The target was an ArsR-family transcriptional regulator from Thermodesulfobacteriota. The site was a largely helical surface, formed mostly by its C-terminal region, and the binder was an antibody Fv.

Target sequence: MDKFLKQTKALADGNRLRIIAALLRQPELCVCQITELLGLSTATVSRHISVIQNAGLVTSRKDSRWVYYRLADDFPGRLRQWLEEELMYSREMEKDKLTLKFILSMSVEELCSKRGR

Starting Fv: VH: QVQLVQSGAEVKKPGASVKVSCKASGYTSDSSAINWMRQAPGQGLEWMGWIIVLFGRATYADKFQGRVTFTLDTSISTAYMELSRLRSDDTAVYYCAREEFPRPEEVYWGQGTLVTVSS VL: DVVMTQSPLSLPVTLGQPASISCRSSQSYLSSLFDLVVHWYLQKPGQSPQLLIYLDSDRASGVPDRFSGSGSGTDFTLKISRVEAEDVGVYYCMQELLNPNTFGQGTKLEIK

In silico complex, binder last:
Amino acid sequence: MDKFLKQTKALADGNRLRIIAALLRQPELCVCQITELLGLSTATVSRHISVIQNAGLVTSRKDSRWVYYRLADDFPGRLRQWLEEELMYSREMEKDKLTLKFILSMSVEELCSKRGR
Amino acid sequence: QVQLVQSGAEVKKPGASVKVSCKASGYTSDSSAINWMRQAPGQGLEWMGWIIVLFGRATYADKFQGRVTFTLDTSISTAYMELSRLRSDDTAVYYCAREEFPRPEEVYWGQGTLVTVSS
Amino acid sequence: DVVMTQSPLSLPVTLGQPASISCRSSQSYLSSLFDLVVHWYLQKPGQSPQLLIYLDSDRASGVPDRFSGSGSGTDFTLKISRVEAEDVGVYYCMQELLNPNTFGQGTKLEIK
């Protein structure tokens, strides 16, 4: 099935795995929260998110002027379980856990307005 | 190299307030938080809360809620902790510590400020 | 609040011998992937605390490899493979995920 290949290709990138791991930890994140976590340009982050979204692994909603992302409701259960097992031992994901705590201590309005870009 | 230099020791009477400063020098980032801790004589460390540098937004441990205020003056790279309605059991060394994100290994501590509360 | 309980509170050790300090938390996680993070600090006499181990097991810059951290869930351990005179001081574990951040009571390591 071409869908499975698309999904596995979408996950074959360290930064896209970091996005998925963050959404496993926090069910919903705004694009600016994801951008702050990754420390990449907004354009680069948007490209990564588009790849994951086109593979059907995340969905979005818009609330006022901010776009929020979450794991898709139909995210394959066996794939999710495998990612949870592998991500548990990654050094990069452990650093991201503390950075995410910092990001979540700020409101979306505060962070996205101040960073704005 | 980041250094944090705190204000000098203070002696206060019960009921007074104290304001401790914590000045940063060297490279600083707005993706950081200034933590405040205290250590009573012969006792362990106690976290009082932190202030997010980007917004100046403070979070306080419940024990100190209503008595402590954290502030920033970014124009001089200085954080402040003010503790009010002092009691004798507030006698402690007060520390600031700057925590960097996403680099948790980069945490920098001030030298400590002794606050003595005696009648 | 998460209570961090250290054991032992006093640790006399012979130079060159190993030492082990235990830290147990009163709770462990928000989710399977959002569990406690434990750091270890050393406060040498008359000094501010200094970071030894972060993220449960990583040594901070300049920390000798005789120091190691391990653990997960509620149980965390700091080990010193061979204690040296410079290792004297009070060791603290700290959890940094559930507000408020909390420290263990401290373990005073002394050379006997």
């Amino acid at each position: 099935m071409d869908k499975f290949l698309k999904q596995t290709k979408a996950l074959a990138d360290g930064n896209r795995l970091r996005i998925i791991a963050a959404l496993l930890r926090q069910p919903e994140l705004c694009v600016c929260q994801i951008t702050e976590l990754l420390g990449l340009s907004t354009a680069t982050v948007s490209r990564h998110i588009s790849v994951i979204q086109n593979a059907g692994l995340v969905t979005s909603r818009k609330d006022s002027r901010w776009v929020y992302y979450r794991l898709a409701d139909d995210f394959p259960g066996r794939l999710r379980q495998w990612l949870e097992e592998e991500l548990m031992y990654s050094r990069e994901m452990e650093k991201d856990k503390l950075t995410l705590k910092f990001i979540l201590s700020m409101s979306v309005e505060e962070l996205c307005s101040k960073r704005g870009r | 190299q980041v250094q944090l230099v705190q204000s000098g020791a203070e002696v206060k009477k019960p009921g007074a307030s104290v304001k401790v400063s914590c000045k940063a020098s060297g490279y600083t980032s707005d993706s950081s938080a200034i933590n405040w801790m205290r250590q009573a004589p012969g006792q362990g460390l106690e976290w009082m809360g932190w202030i997010i540098v980007l917004f100046g937004r403070a979070t306080y441990a419940d024990k100190f809620q209503g008595r402590v205020t954290f502030t920033l003056d970014t124009s001089i790279s200085t954080a402040y902790m003010e503790l009010s309605r002092l009691r004798s059991d507030d006698t402690a060394v007060y520390y600031c510590a700057r925590e960097e994100f996403p680099r948790p290994e980069e945490v920098y501590w001030g030298q400590g400020t002794l606050v003595t509360v005696s009648s | 609040d998460v209570v961090m309980t250290q054991s032992p509170l006093s640790l006399p050790v012979t130079l060159g011998q190993p030492a082990s300090i235990s830290c147990r938390s009163s709770q462990s996680y928000l989710s399977s992937l959002f569990d406690l993070v434990v750091h270890w600090y050393l406060q040498k006499p008359g000094q501010s605390p200094q970071l030894l181990i972060y993220l449960d097991s990583d040594r901070a810059s300049g920390v000798p490899d005789r120091f190691s951290g391990s653990g997960s869930g509620t149980d965390f351990t700091l080990k010193i493979s061979r204690v040296e005179a410079e290792d004297v001081g009070v060791y603290y574990c700290m959890q940094e995920l559930l507000n408020p951040n909390t420290f263990g009571q401290g373990t005073k390591l002394e050379i006997k």

No binding measurements were used here, and every structure and outcome is a prediction. Binder residues are marked HC (heavy chain) or LC (light chain), unmarked residues belong to the target, and numbering is sequential along each chain.

In the starting model, hydrophobic binder side chains covered Leu98, Phe102 and Met106, while salt bridges reached Arg91, Lys95, Lys97, Glu110 and Arg115. Each variant was built on and compared with the incumbent, the best design up to that point.

## Variant 1

The predicted consequence of HC S31V with LC H39W and L55H was greatly weakened binding, and all three were discarded. HC Ser31 had hydrogen-bonded to Glu36 and Arg115, LC His39 had grazed Leu98, and LC Leu55 had rested against Glu94, Lys95 and Leu98. The variant could not be placed reliably on the target. Loss of the serine hydroxyl and crowding near Leu98 were possible causes.

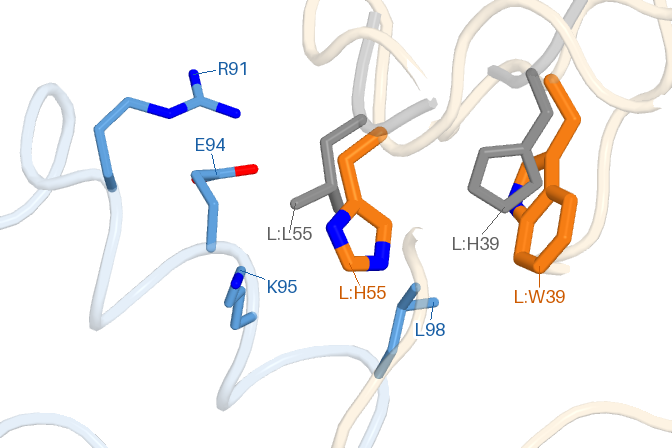
LC L55H and H39W overlaid on the earlier pose near Arg91, Glu94, Lys95 and Leu98, with old side chains gray, new ones orange and target residues blue. Throughout, dashed lines are the polar contacts of just the one model drawn; a bond that most other predictions lack is treated as absent in the text.

## Variant 2

Against the incumbent, LC F34R was predicted to bind better and was carried forward. The CDR-L1 phenylalanine had lain against Arg25 and Lys97, whereas the arginine hydrogen-bonded to the Arg25 backbone. Neighbouring LC Leu33 shifted from Met88 to Leu87, and LC Asp35 no longer sat close to the like-charged Glu94, although HC Ser31 lost its bond to Glu36. The gain may have reflected resettling of the loop as much as the new bond.

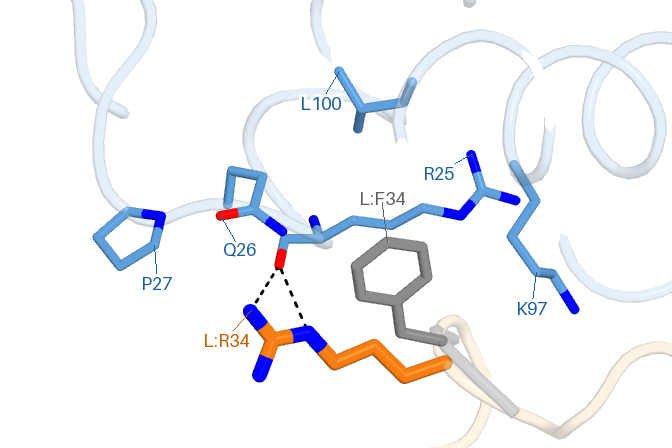
LC F34R with Arg25, Gln26, Pro27, Lys97 and Leu100.

## Variant 3

HC S32K and I52W with LC L33D appeared to impair modelled binding severely and were dropped. HC Ser32 had skimmed Phe102, HC Ile52 had covered Phe102 and Met106, and LC Leu33 had nestled among Leu24, Glu84 and Leu87. No dependable complex was obtained. A charge among leucines or an oversized ring at HC position 52 could each have been disruptive.

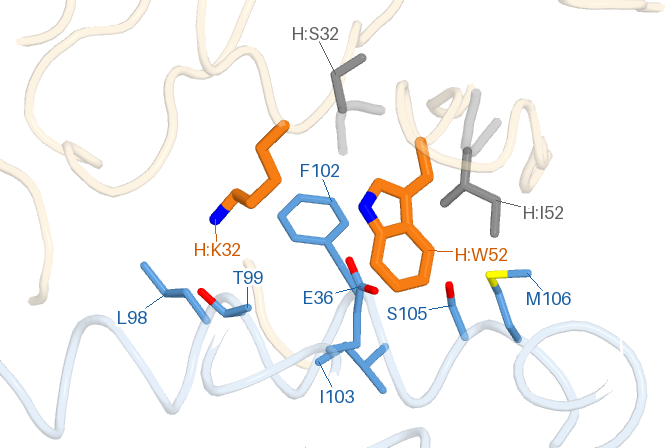
HC I52W and S32K near Phe102, Ser105 and Met106.

## Variant 4

HC F55V and F101Y with LC D35N strengthened predicted binding and gave the new incumbent. In CDR-H2, the smaller valine retained Met106 and Glu110 but gave up Leu111 and Lys114. In CDR-H3, tyrosine covered Leu98, Thr99 and Phe102 as phenylalanine had, and LC Asn35 kept its main-chain hydrogen bond to Lys97. Elsewhere, HC Ser31 bonded again to Glu36 and Arg115 and HC Ala33 met Phe102, while LC Arg34 lost its bond to Arg25. Better seating of CDR-H1 was plausible, but no single mutation could be credited.

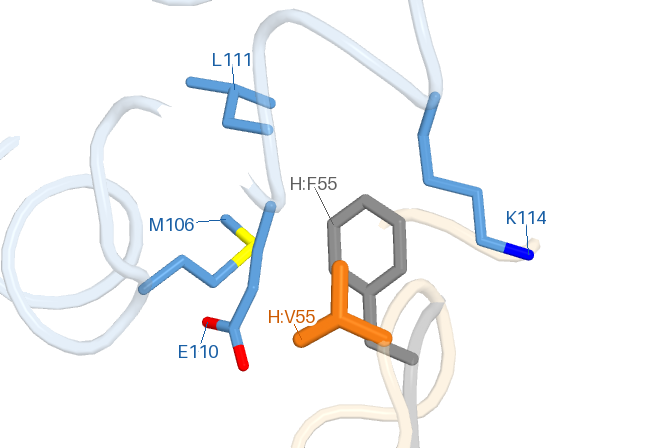
HC F55V with Met106, Glu110, Leu111 and Lys114.

## Variant 5

LC E96N was equivalent to the incumbent in computed binding and was not adopted. The CDR-L3 asparagine stayed against Leu98, as the glutamate had, and added a hydrogen bond to Lys101. Such a bond to a flexible lysine may do little more than replace one to water.

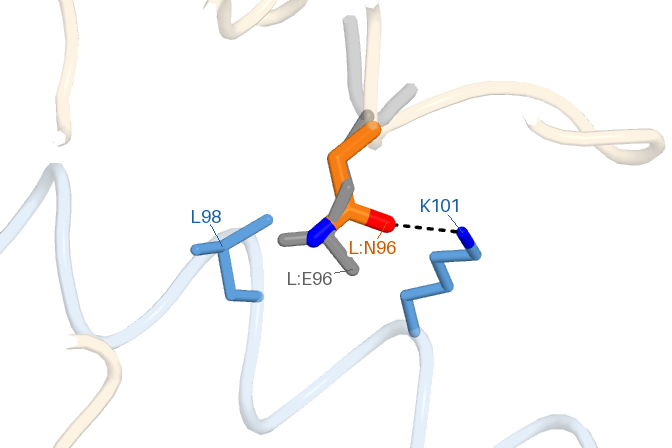
LC E96N with Leu98 and Lys101.

## Variant 6

HC S32A appeared to have no appreciable effect on predicted binding, so the serine stayed. Both residues only brushed Phe102, suggesting that the hydroxyl contributed little.

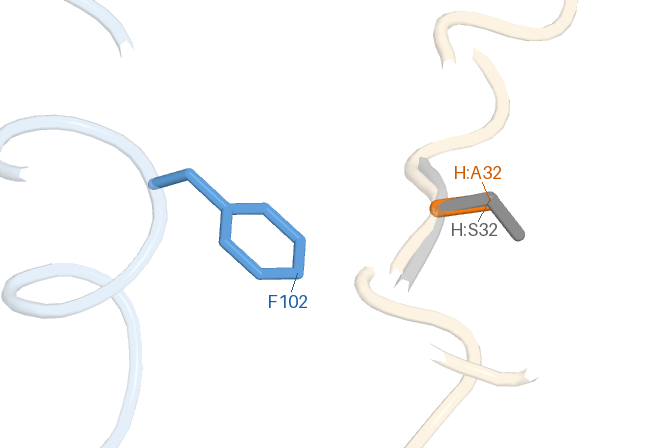
HC S32A beside Phe102.

## Variant 7

HC S31R and S32A with LC R34F preserved modelled binding without displacing the incumbent. HC Arg31 replaced the serine's hydrogen bonds with a salt bridge to Glu36 and a bond to that residue's backbone, but brought positive charge near Arg115. HC Ala32 remained marginal to Phe102. LC Phe34 lay against Arg25, Lys97, Leu100 and Leu104, where arginine had scarcely reached Arg25, and LC Asn99 lost its bond to Lys101. Gains and losses may have cancelled.

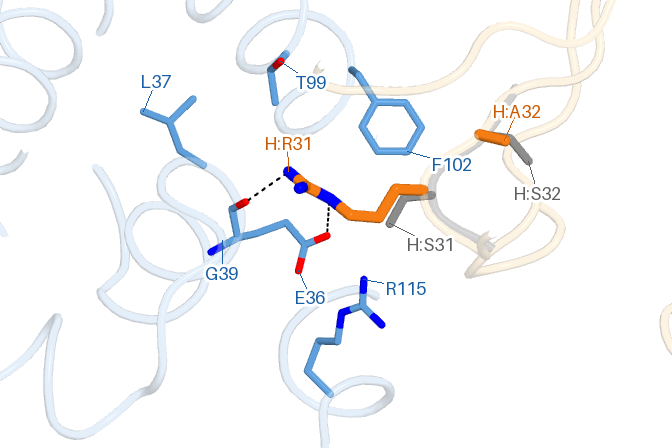
HC S31R and S32A near Glu36, Phe102 and Arg115.

## Variant 8

Compared with the incumbent, HC P104V was predicted to bind about equally and was set aside. Valine contacted Lys95 and Leu98 just as proline had, although HC Trp50 parted from Ser105. Either compact, nonpolar side chain seemed adequate at this CDR-H3 position.

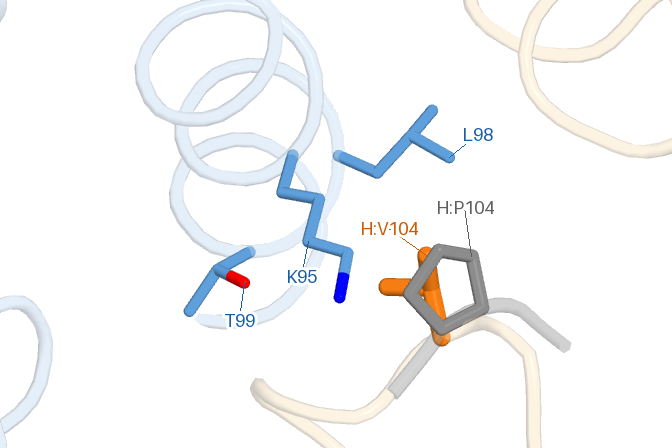
HC P104V with Lys95, Leu98 and Thr99.

## Variant 9

HC S32K with LC H39V and L97A appeared to impair computed binding, and the variant was rejected. HC Lys32 and LC Ala97 kept their predecessors' faint contacts with Phe102 and Lys101, respectively, while LC Val39 lost the histidine's light touch on Leu98. These local changes explained little. The cost may have been indirect, since HC Ser31 let go of Arg115, HC Ala33 of Phe102 and LC Leu33 of Glu84.

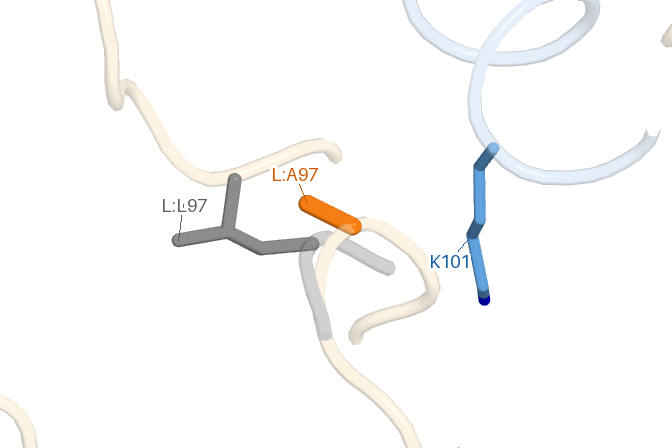
LC L97A beside Lys101.

## Variant 10

The expected consequence of HC L54Y with LC H39V and D58E was much weaker binding, and the incumbent stood. HC Tyr54 kept the leucine's contacts with Lys114 and Arg115, hydrogen-bonded to both and reached Leu111. LC Glu58 retained the salt bridge to Arg91, and LC Val39 again fell short of Leu98. However, Arg115 lost its salt bridge to HC Asp30 and its hydrogen bond to HC Ser31, which may have outweighed the additions. LC H39V, shared with variant 9, was also suspect but was not tested alone.

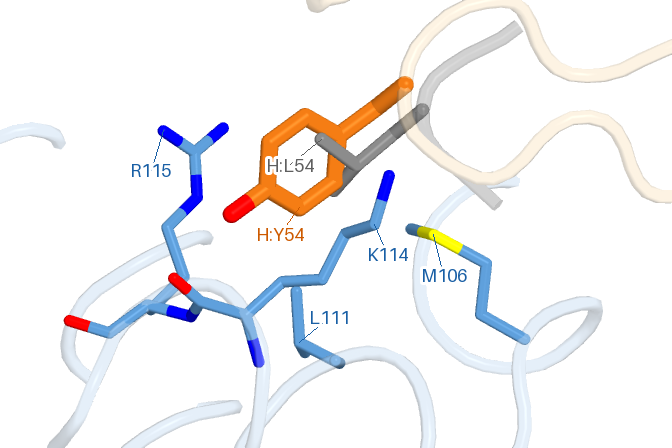
HC L54Y with Met106, Leu111, Lys114 and Arg115.

## Variant 11

The reversion LC N35D matched the incumbent in predicted binding, and asparagine was retained. Both residues bonded to Lys97 through their main chain, which probably made side-chain charge unimportant. This pointed to one or both HC mutations as the source of the gain in variant 4.

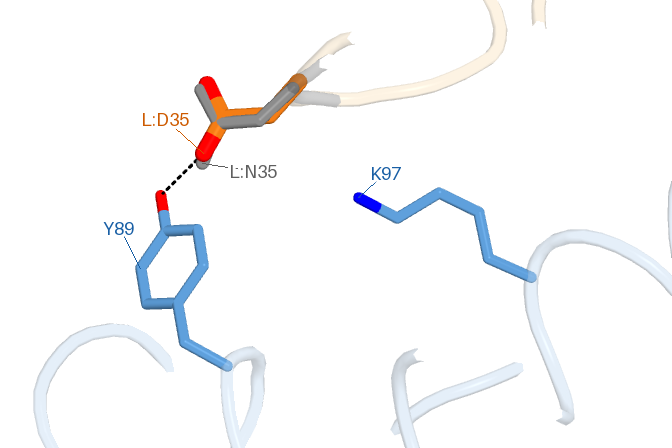
LC N35D with Tyr89 and Lys97.

## Variant 12

HC S31R and A33L with LC N99W appeared to reduce modelled binding and were not kept. HC Arg31 traded the serine's hydrogen bonds for a Glu36 salt bridge and contact with Phe102, which HC Leu33 also touched, as alanine had. LC Trp99 lost the asparagine's bond to Lys101 and found no stable partner. HC Trp50 left Phe102 and Ser105, and the bridge from HC Asp30 to Arg115 broke. Added bulk near Phe102 may have displaced these neighbours.

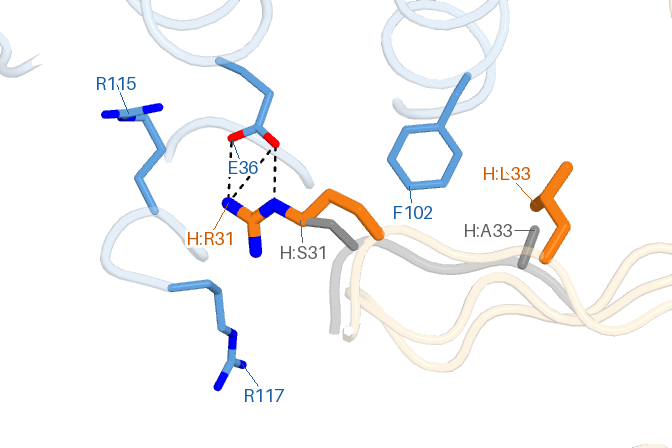
HC S31R and A33L with Glu36, Phe102, Arg115 and Arg117.

## Variant 13

Relative to the incumbent, HC S31R with LC R34F and E96N was predicted to bind better, and all three were carried forward. In place of the serine's bonds, HC Arg31 engaged both the carboxylate and the backbone of Glu36, despite lying near Arg115. LC Phe34 rested on Arg25, which the arginine had only grazed, and LC Asn96 exchanged contact with Leu98 for a main-chain bond to Lys101. LC E96N had been neutral alone, as had the other two alongside HC S32A, so the benefit seemed to depend on the combination. Unlike in variant 7, LC Asn99 kept its bond to Lys101.

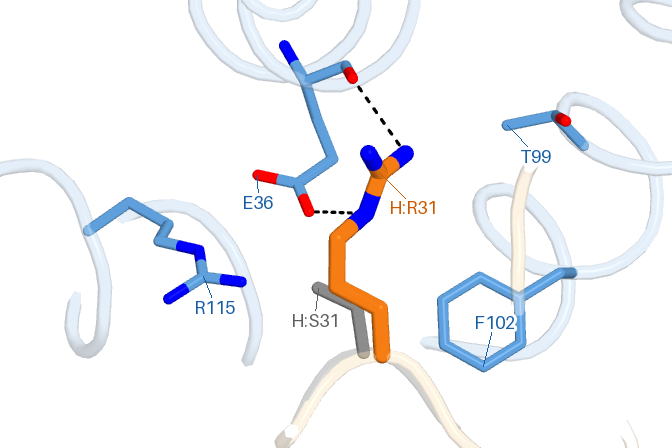
HC S31R with Glu36, Thr99, Phe102 and Arg115.

## Variant 14

HC R57V preserved predicted binding and was not adopted. The CDR-H2 arginine had lain along Glu110 and formed a salt bridge with it, whereas valine hardly reached it. That ion pair therefore seemed dispensable.

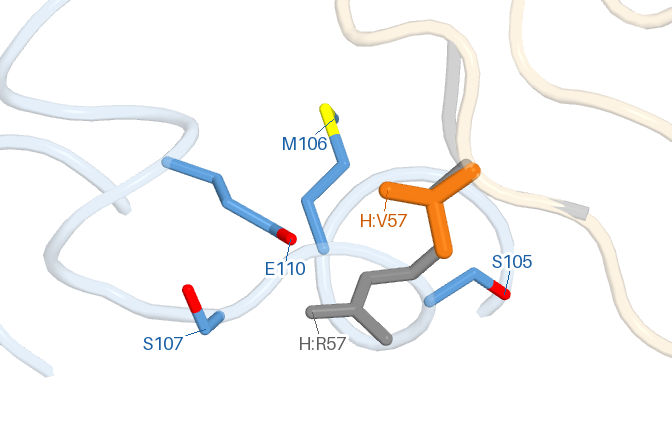
HC R57V with Ser105, Met106, Ser107 and Glu110.

## Final design and site preferences

Variant 13 was the best design overall and was predicted to bind far better than the start. It carried HC S31R, F55V and F101Y with LC D35N and E96N, and LC position 34 had returned to phenylalanine.

Final Fv: VH: QVQLVQSGAEVKKPGASVKVSCKASGYTSDRSAINWMRQAPGQGLEWMGWIIVLVGRATYADKFQGRVTFTLDTSISTAYMELSRLRSDDTAVYYCAREEYPRPEEVYWGQGTLVTVSS VL: DVVMTQSPLSLPVTLGQPASISCRSSQSYLSSLFNLVVHWYLQKPGQSPQLLIYLDSDRASGVPDRFSGSGSGTDFTLKISRVEAEDVGVYYCMQNLLNPNTFGQGTKLEIK

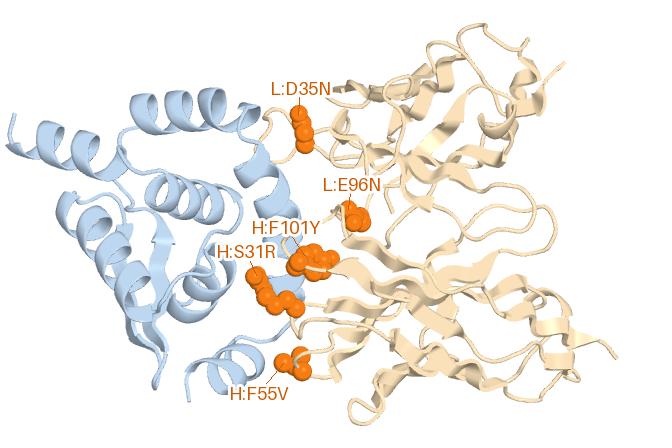
The final complex, with the target pale blue, the binder pale orange and side chains differing from the start as orange spheres.

The predictions favored nonpolar or aromatic cover for Leu98, Phe102 and Met106, supplied by HC Trp50, Ile52, Leu54 and Tyr101 and LC Val37 and Leu97, with compact residues sufficing at HC positions 33, 55 and 104. LC Leu33 filled a second patch at Leu24 and Leu87. Around these, the preferred design paired HC Asp30 with Arg115, HC Arg31 with Glu36, HC Glu105 with Lys95 and LC Asp58 with Arg91, while LC Asn96, Asn99 and Asn101 hydrogen-bonded to Lys101.

Alanine at HC position 32, valine at HC position 57 and aspartate at LC position 35 were tolerated, and the preference at LC position 34 depended on context. The predictions disfavored combinations that enlarged HC residues 32, 33, 52 or 54, put a negative charge at LC position 33, or replaced LC His39, Leu55, Leu97 or Asn99, though none of these changes was isolated. Overall, they favored keeping the packing around Phe102 and the bridge from HC Asp30 to Arg115 over adding bulk for extra contacts.